A binder to the antirestriction protein ArdR of Gammaproteobacteria faces a chemical problem: the site considered here consists largely of nonpolar and small residues, with few side chains to pair by charge. The binder, a 122-residue nanobody, must fit this surface while satisfying the polar groups it buries. All structures and effects on binding described here are computed, not measured.

ArdR sequence: MTNLCEALRATANKWRKINQDHRGGIVMIWQGTVYGWKDSLRDASHERPGVFAVDETGHIFIAAGGDDYNGAKGWVAADLDKQ

Starting nanobody: EVQLQASGGGLVQAGGSLRLSCAASGSLSDYKQFAWYRQSPGKERELVAKSLYGVTAYADSVKGRFTISNDAAKNTVDLQMNSLKPEDTAVYYCNAGKVTYGSTIRVIGGVWGQGTQVTVSS

In silico complex, binder last:
Amino acid sequence: MTNLCEALRATANKWRKINQDHRGGIVMIWQGTVYGWKDSLRDASHERPGVFAVDETGHIFIAAGGDDYNGAKGWVAADLDKQ
Amino acid sequence: EVQLQASGGGLVQAGGSLRLSCAASGSLSDYKQFAWYRQSPGKERELVAKSLYGVTAYADSVKGRFTISNDAAKNTVDLQMNSLKPEDTAVYYCNAGKVTYGSTIRVIGGVWGQGTQVTVSS
């Protein structure tokens, strides 16, 4: 069965293998492509609604609410295996 | 609520390619999850490909051969099918969903397209 969580984790892990100076934090993914990294799960309002964040342990979050102009309202856990 | 219509099916030889398209009667901008399912005679409908905010995932049987995409300019959700096999023969259906947020993300308001027949001859 296709699993979105596995896809996001694979994308983040590939990025981290190339960017080993960016330990911890979150890898930020827009439409399947990594565009950035933050040292912690912070500042959702700086990101578009629908950005995924993947931490070093494989936990997945999504930038939720808001709009493209104002940014997201917050980070919400994304339990994609139940989708 | 938009209306979806799948098209692009047909008869193709094994090894061939087809591109299915799912056209919407209105804007898909509020829809964040898209999926293609298929159903063969005597079998249950199965998920083939899914995307959520552009992140994609595929059934193992089609991985590496099929690609889901959505084209906002054309207002479509597409399924590119390469290296087709007789076992890919099925009626293909598209699905689009909206999302809401609570303690986690949820897909709501799903709409289905009418199917398009794909027949792959050996």

Numbering runs sequentially along each chain, not by an antibody scheme. Swaps always refer to the binder. Initially, its CDR2 loop lies against ArdR's L4, L8 and F52, while CDR3 reaches ArdR's I62 and terminal Q83.

## Mutant 1

G102→T, S103→N and G110→E alter CDR3, where G102 and S103 graze ArdR's V76 and G110 has no lasting partner. As a result of these swaps, predicted affinity is gained, and all three enter the current lead. None makes a firm contact, though the binder's K50 now meets ArdR's M1 and its Y58 backbone bonds to ArdR's N3. Replacing glycines may stiffen the loop.

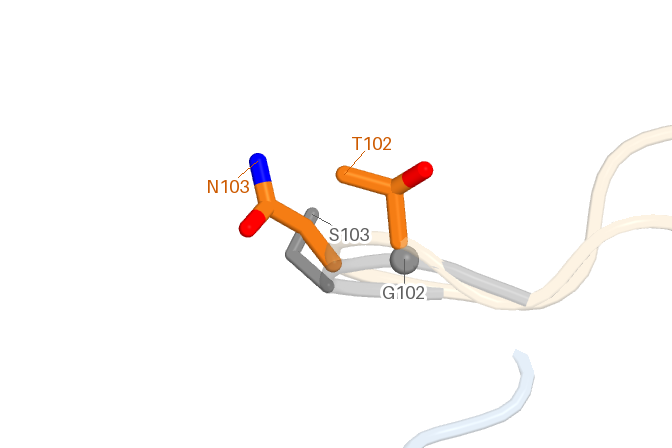
S103→N and G102→T, with no target residue near enough to draw; close-ups show old side chains in gray, new ones in orange and target residues in blue. Here and below, any dashes link polar atoms that lie close in one sampled model; the text follows the consensus of the predictions, so the two can differ.

## Mutant 2

G54→Y and A59→P replace CDR2 residues that brush ArdR's Q31 and G32, and its N3, respectively. Scoring the pair suggests much poorer binding. Y54 rests on target Q31, P59 has no persistent contact, and the binder's K50 leaves target M1. Either losing a flexible glycine or adding a rigid proline could strain the backbone.

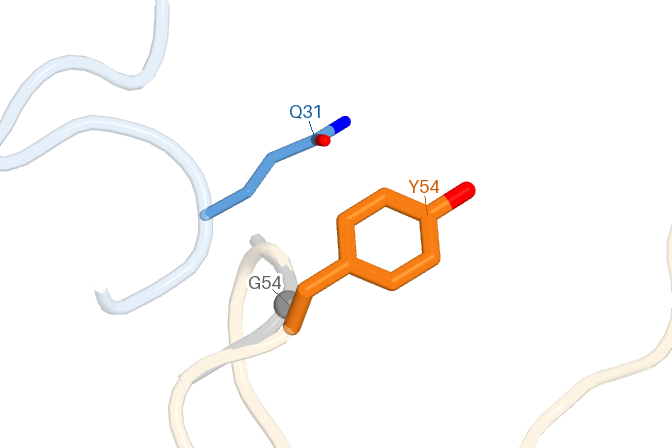
G54→Y beside target Q31.

## Mutant 3

Y53→M and Y101→I remove two aromatic rings that share ArdR's I62, the first also touching its G50 and the second its A64. Introduce both and the prediction is improved binding, making this the current lead. M53 contacts target W30, G50 and F52; I101 meets target P49; and the backbones of I101 and T102 hydrogen-bond to that of target G65. Despite some contacts lost elsewhere, the slimmer side chains seem to let the backbones approach.

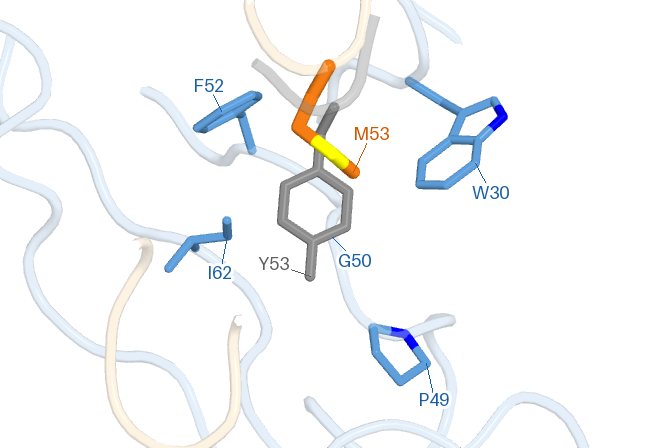
Y53→M among target W30, P49, G50, F52 and I62.

## Mutant 4

L52→E and M53→N replace a leucine touching ArdR's L4 and Q83 and the methionine against its W30, G50 and F52. Assuming the binder acquires both, the complex is expected to be far less stable. No reliable binding geometry emerges. Burying a carboxylate and an amide on this oily surface probably costs hydration that nothing repays.

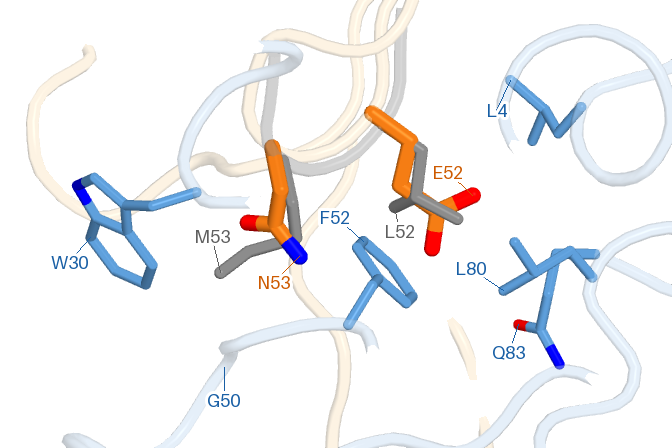
M53→N and L52→E overlaid on the lead's pose, near target L4, W30, F52 and Q83.

## Mutant 5

G54→Y returns with V107→I. The glycine skims ArdR's Q31 and G32, while the valine touches and hydrogen-bonds to its Q83. The predicted affinity roughly equals that of the current lead, which is retained. Y54 again meets target Q31, and I107 keeps the Q83 contact without the bond. Tyrosine thus seems tolerable, casting suspicion on the proline of mutant 2, although the lead has since changed.

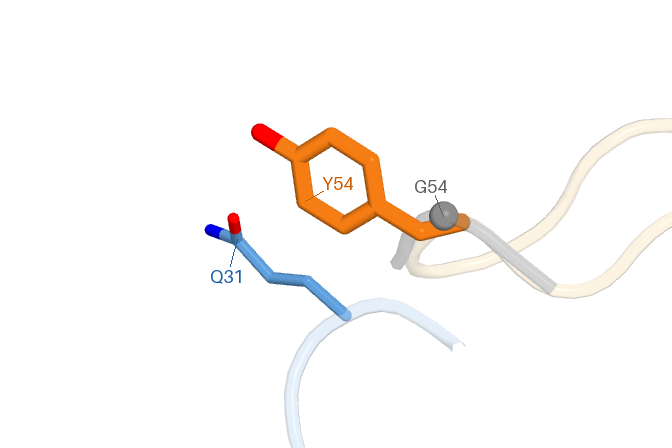
G54→Y next to target Q31.

## Mutant 6

Y58→L and T102→N change residues bonded, backbone to backbone, to ArdR's T2 and G65, respectively. For this binder, the pair is predicted to be about binding-neutral, and the lead stands. L58 disengages and N102 only brushes target A64 and G65, so neither bond appears indispensable.

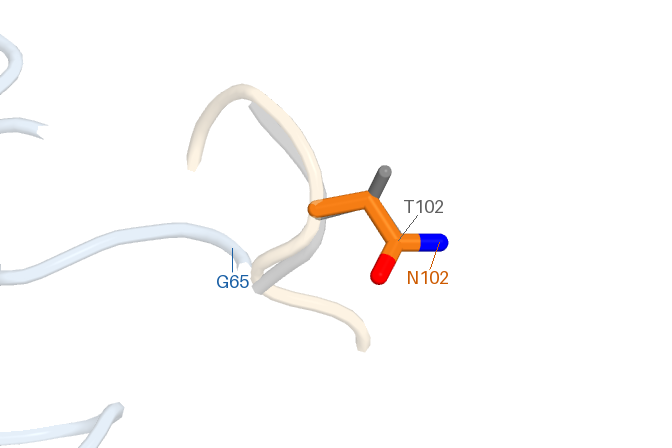
T102→N near target G65.

## Mutant 7

A57→L enlarges a residue against ArdR's N3 and L4, and T104→V removes a hydroxyl from one bonded to the backbone of its A77. As a result, much predicted affinity is lost. L57 keeps the same partners, V104 has none, and the binder's V55 and T102 lose target L4 and G65. Crowding at 57 or the missing hydrogen bond could be responsible.

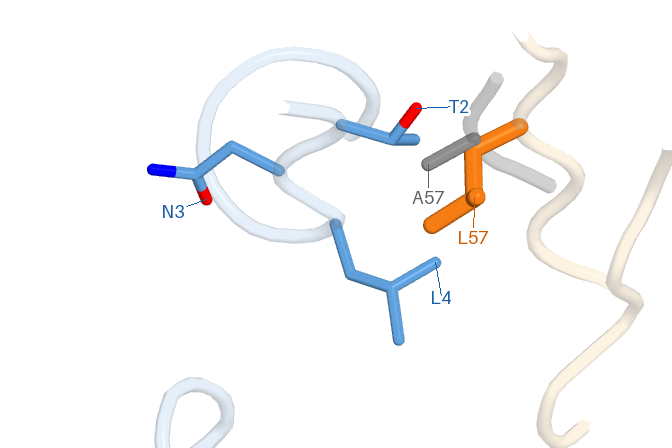
A57→L beside target T2, N3 and L4.

## Mutant 8

V55→L and I105→T alter both sides of ArdR's F52. The valine also touches its L4 and L8; the isoleucine touches its I62 and L80 and bonds through the backbone to its Q83. Scoring these swaps suggests far poorer binding. The nanobody cannot be placed with confidence. Leucine may overfill one space, or threonine leave the other underfilled and too polar.

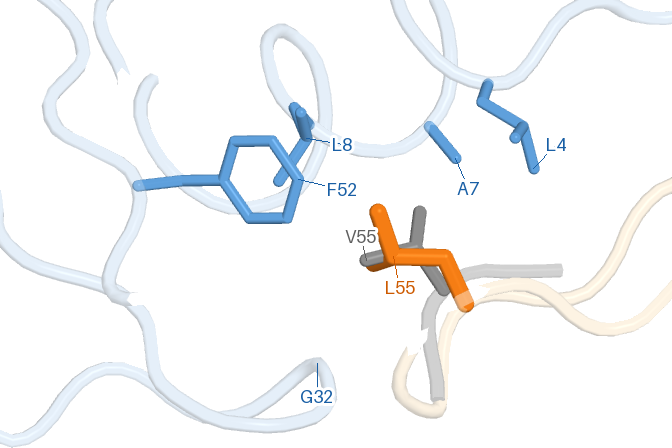
V55→L among target L4, A7, L8, G32 and F52.

## Mutant 9

K50→L replaces a lysine that touches ArdR's L4 and bonds to its Q83 backbone, while I105→L reshapes the residue against its F52, I62 and L80. Introduce both and predicted binding declines. The nonpolar contacts survive, but both positions lose their bonds to target Q83, and the binder's T102 releases target G65. Leucine cannot replace the lysine's amino group, a plausible cause.

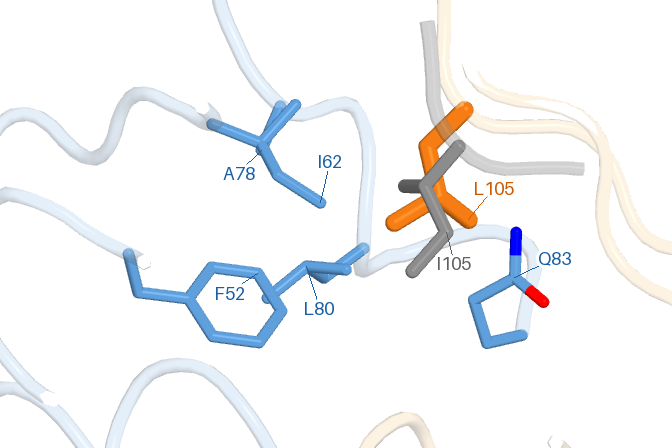
I105→L among target F52, I62, A78, L80 and Q83.

## Mutant 10

K50→Y and I105→Y put rings at the same two positions, which contact ArdR's L4 and its F52, I62 and L80, and which both bond to its Q83. With these swaps, the modelled complex is far less stable. It settles on no dependable arrangement, perhaps because one or both rings are too bulky.

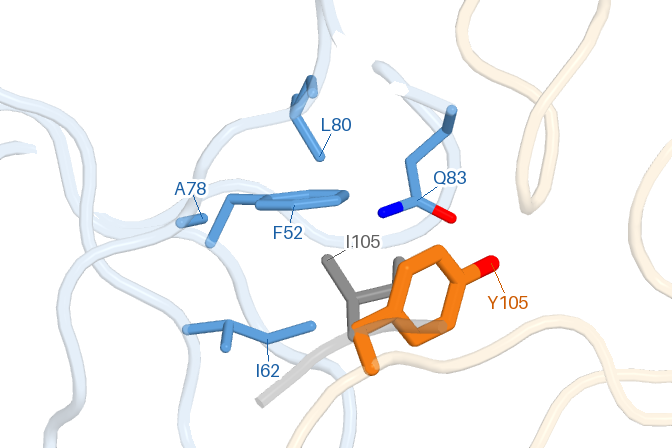
I105→Y superimposed on the lead's pose, with target F52, I62, A78, L80 and Q83.

## Mutant 11

I105→L, again at ArdR's F52, I62 and L80, is combined with Q33→L and I108→T, at positions without regular target contact. The computed affinity about matches that of the current lead, which stays. L33 and T108 remain unengaged, while L105 trades target L80 for Q83 and keeps the backbone bond. This points toward K50→L as the liability in mutant 9.

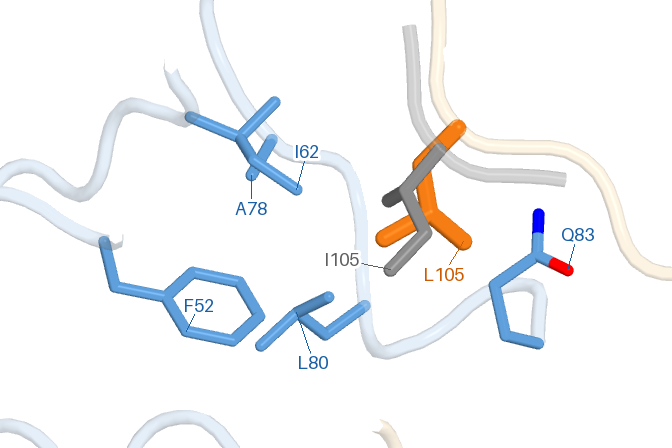
I105→L with target F52, I62, A78, L80 and Q83.

## Mutant 12

M53→T shortens the side chain on ArdR's W30, G50 and F52, and T102→W enlarges the residue bonded to its G65. For this binder, the combination is predicted to hinder binding severely. No trustworthy pose is found. As in mutant 4, a short polar residue at 53 may leave the nonpolar patch uncovered, though tryptophan's bulk could also contribute.

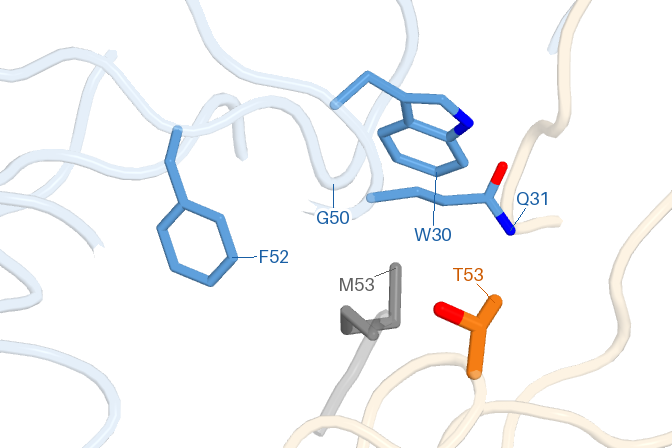
M53→T near target W30, Q31, G50 and F52.

## Mutant 13

Y58→F, T104→D and V107→G change residues hydrogen-bonded to ArdR's T2, A77 and Q83, respectively. As a result of the three, predicted affinity falls steeply. The binding position becomes uncertain. Since position 58 tolerated leucine in mutant 6, likelier causes are aspartate's inability to donate a hydrogen bond or glycine's loosening of the loop.

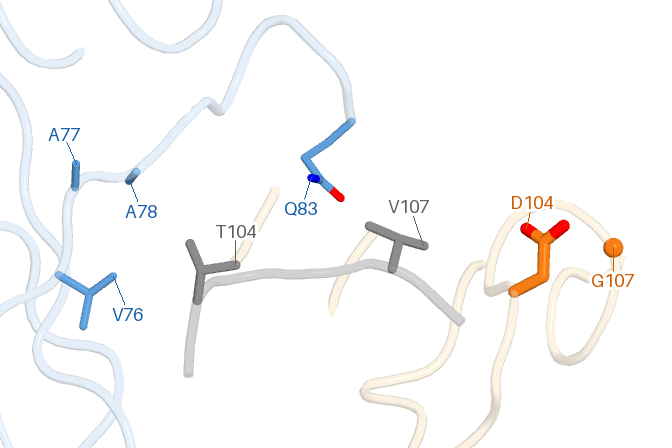
T104→D and V107→G laid over the lead's pose, beside target V76, A77, A78 and Q83.

## Mutant 14

N103→L replaces a residue grazing ArdR's A64 and V76, and I105→L changes the one against its F52, I62 and L80. Scoring the pair suggests better binding, and it becomes the current lead. L103 still makes only glancing contact, L105 preserves isoleucine's interactions, and the binder's L52 gains target L80. Subtly tighter packing is possible, but the contacts explain little.

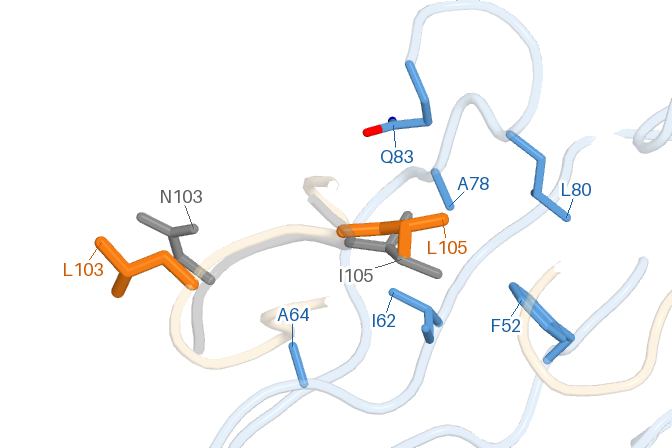
I105→L and N103→L with target F52, I62, A64, L80 and Q83.

## Mutant 15

Y58→T alters a residue whose backbone bonds to ArdR's T2, and I101→S one that touches its P49 and bonds to its G65. Introduce both and a large decline in binding is predicted. Neither new residue holds a contact. The binder's T102 takes over target P49, while its M53 and L105 both leave target F52, suggesting that isoleucine helps seat the loop.

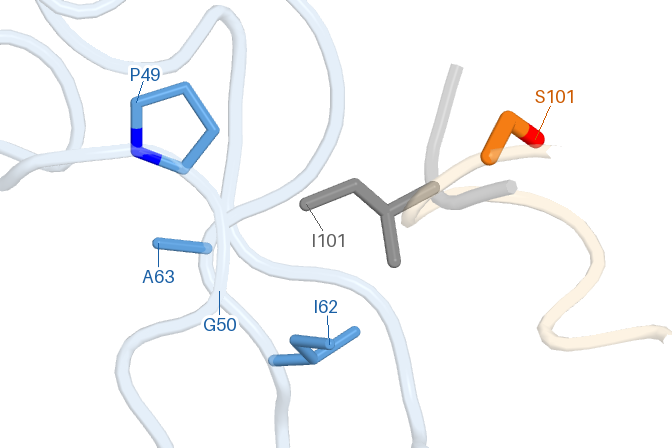
I101→S near target P49, G50, I62 and A63.

## Mutant 16

M53→Y, L105→T and I108→T replace two residues touching ArdR's F52 and a third with no lasting partner. Assuming the binder acquires all three, the complex is expected to be much less stable. Y53 meets target G50 and I62, as it did originally, and T105 keeps only target L80. Both leave F52, a loss that the binder's L52 apparently cannot offset by reaching it.

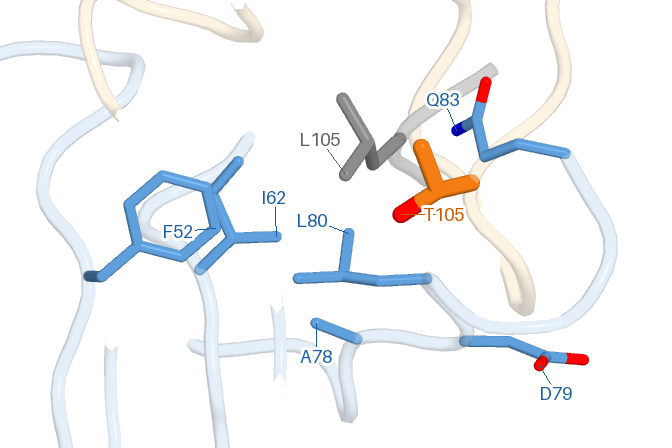
L105→T among target F52, I62, A78, D79, L80 and Q83.

## Mutant 17

L52→V shortens the residue spanning ArdR's L4 and L80, and L103→R adds charge at the edge of its A64 and V76. The predicted affinity trails that of the current lead. R103 remains peripheral, while V52 and the binder's L105 both lose target L80. Valine is probably too short, although arginine is not excluded as a cause.

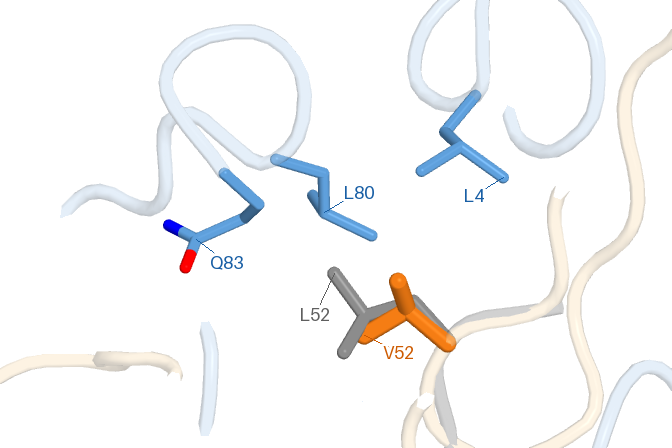
L52→V with target L4, L80 and Q83.

## Mutant 18

V55→Y and L105→D replace the valine against ArdR's L4, L8, F52 and L80 and the leucine against its F52, I62 and L80. For this binder, the pair is predicted to hinder binding greatly. No credible docking remains. A large ring in a snug space and a charge among hydrocarbons could each account for this.

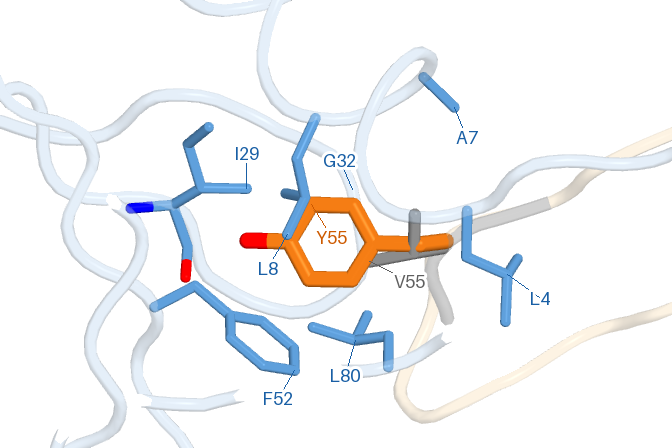
V55→Y placed on the lead's pose, among target L4, L8, F52 and L80.

## What ArdR asks of a binder

Mutant 14 is the best design overall, with a confidently modelled interface and far better predicted binding than the start. It carries Y53→M, Y101→I, G102→T, S103→L (by way of asparagine), I105→L and G110→E.

Final nanobody: EVQLQASGGGLVQAGGSLRLSCAASGSLSDYKQFAWYRQSPGKERELVAKSLMGVTAYADSVKGRFTISNDAAKNTVDLQMNSLKPEDTAVYYCNAGKVTITLTLRVIGEVWGQGTQVTVSS

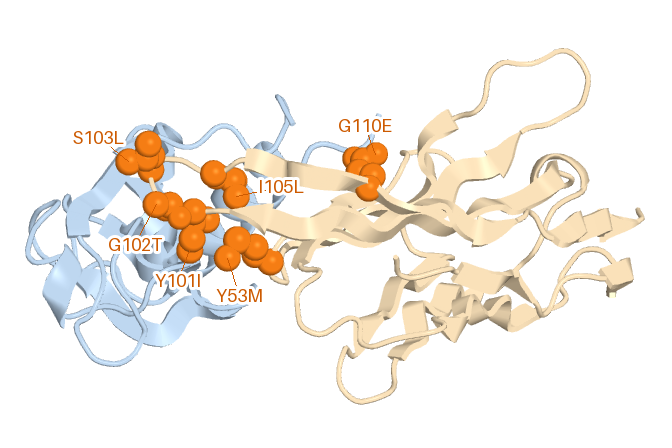
The final complex, with ArdR in pale blue, the nanobody in pale orange and side chains that differ from the start as orange spheres.

Because every mutant combines swaps, preferences at single positions are inferred. The predictions favor medium-sized nonpolar side chains over ArdR's L4, L8, F52, I62 and L80: on the binder, leucine at 52, methionine at 53, valine at 55, and leucine or isoleucine at 105. They also favor isoleucine at 101, against target P49, and a small alanine at 57.

Around this core, the preferred hydrogen bonds are to ArdR's backbone and terminus. Binder residues 101 and 102 pair with target G65, and 105 and 107 with target Q83. Lysine at 50 and threonine at 104 appear worth keeping, although their bonds are not evident in the final model. Predicted binding is consistently poorer in mutants that put polar or charged residues at 52, 53 or 105, enlarge 55, or introduce tyrosine at 50 or 105, so these are the changes to avoid.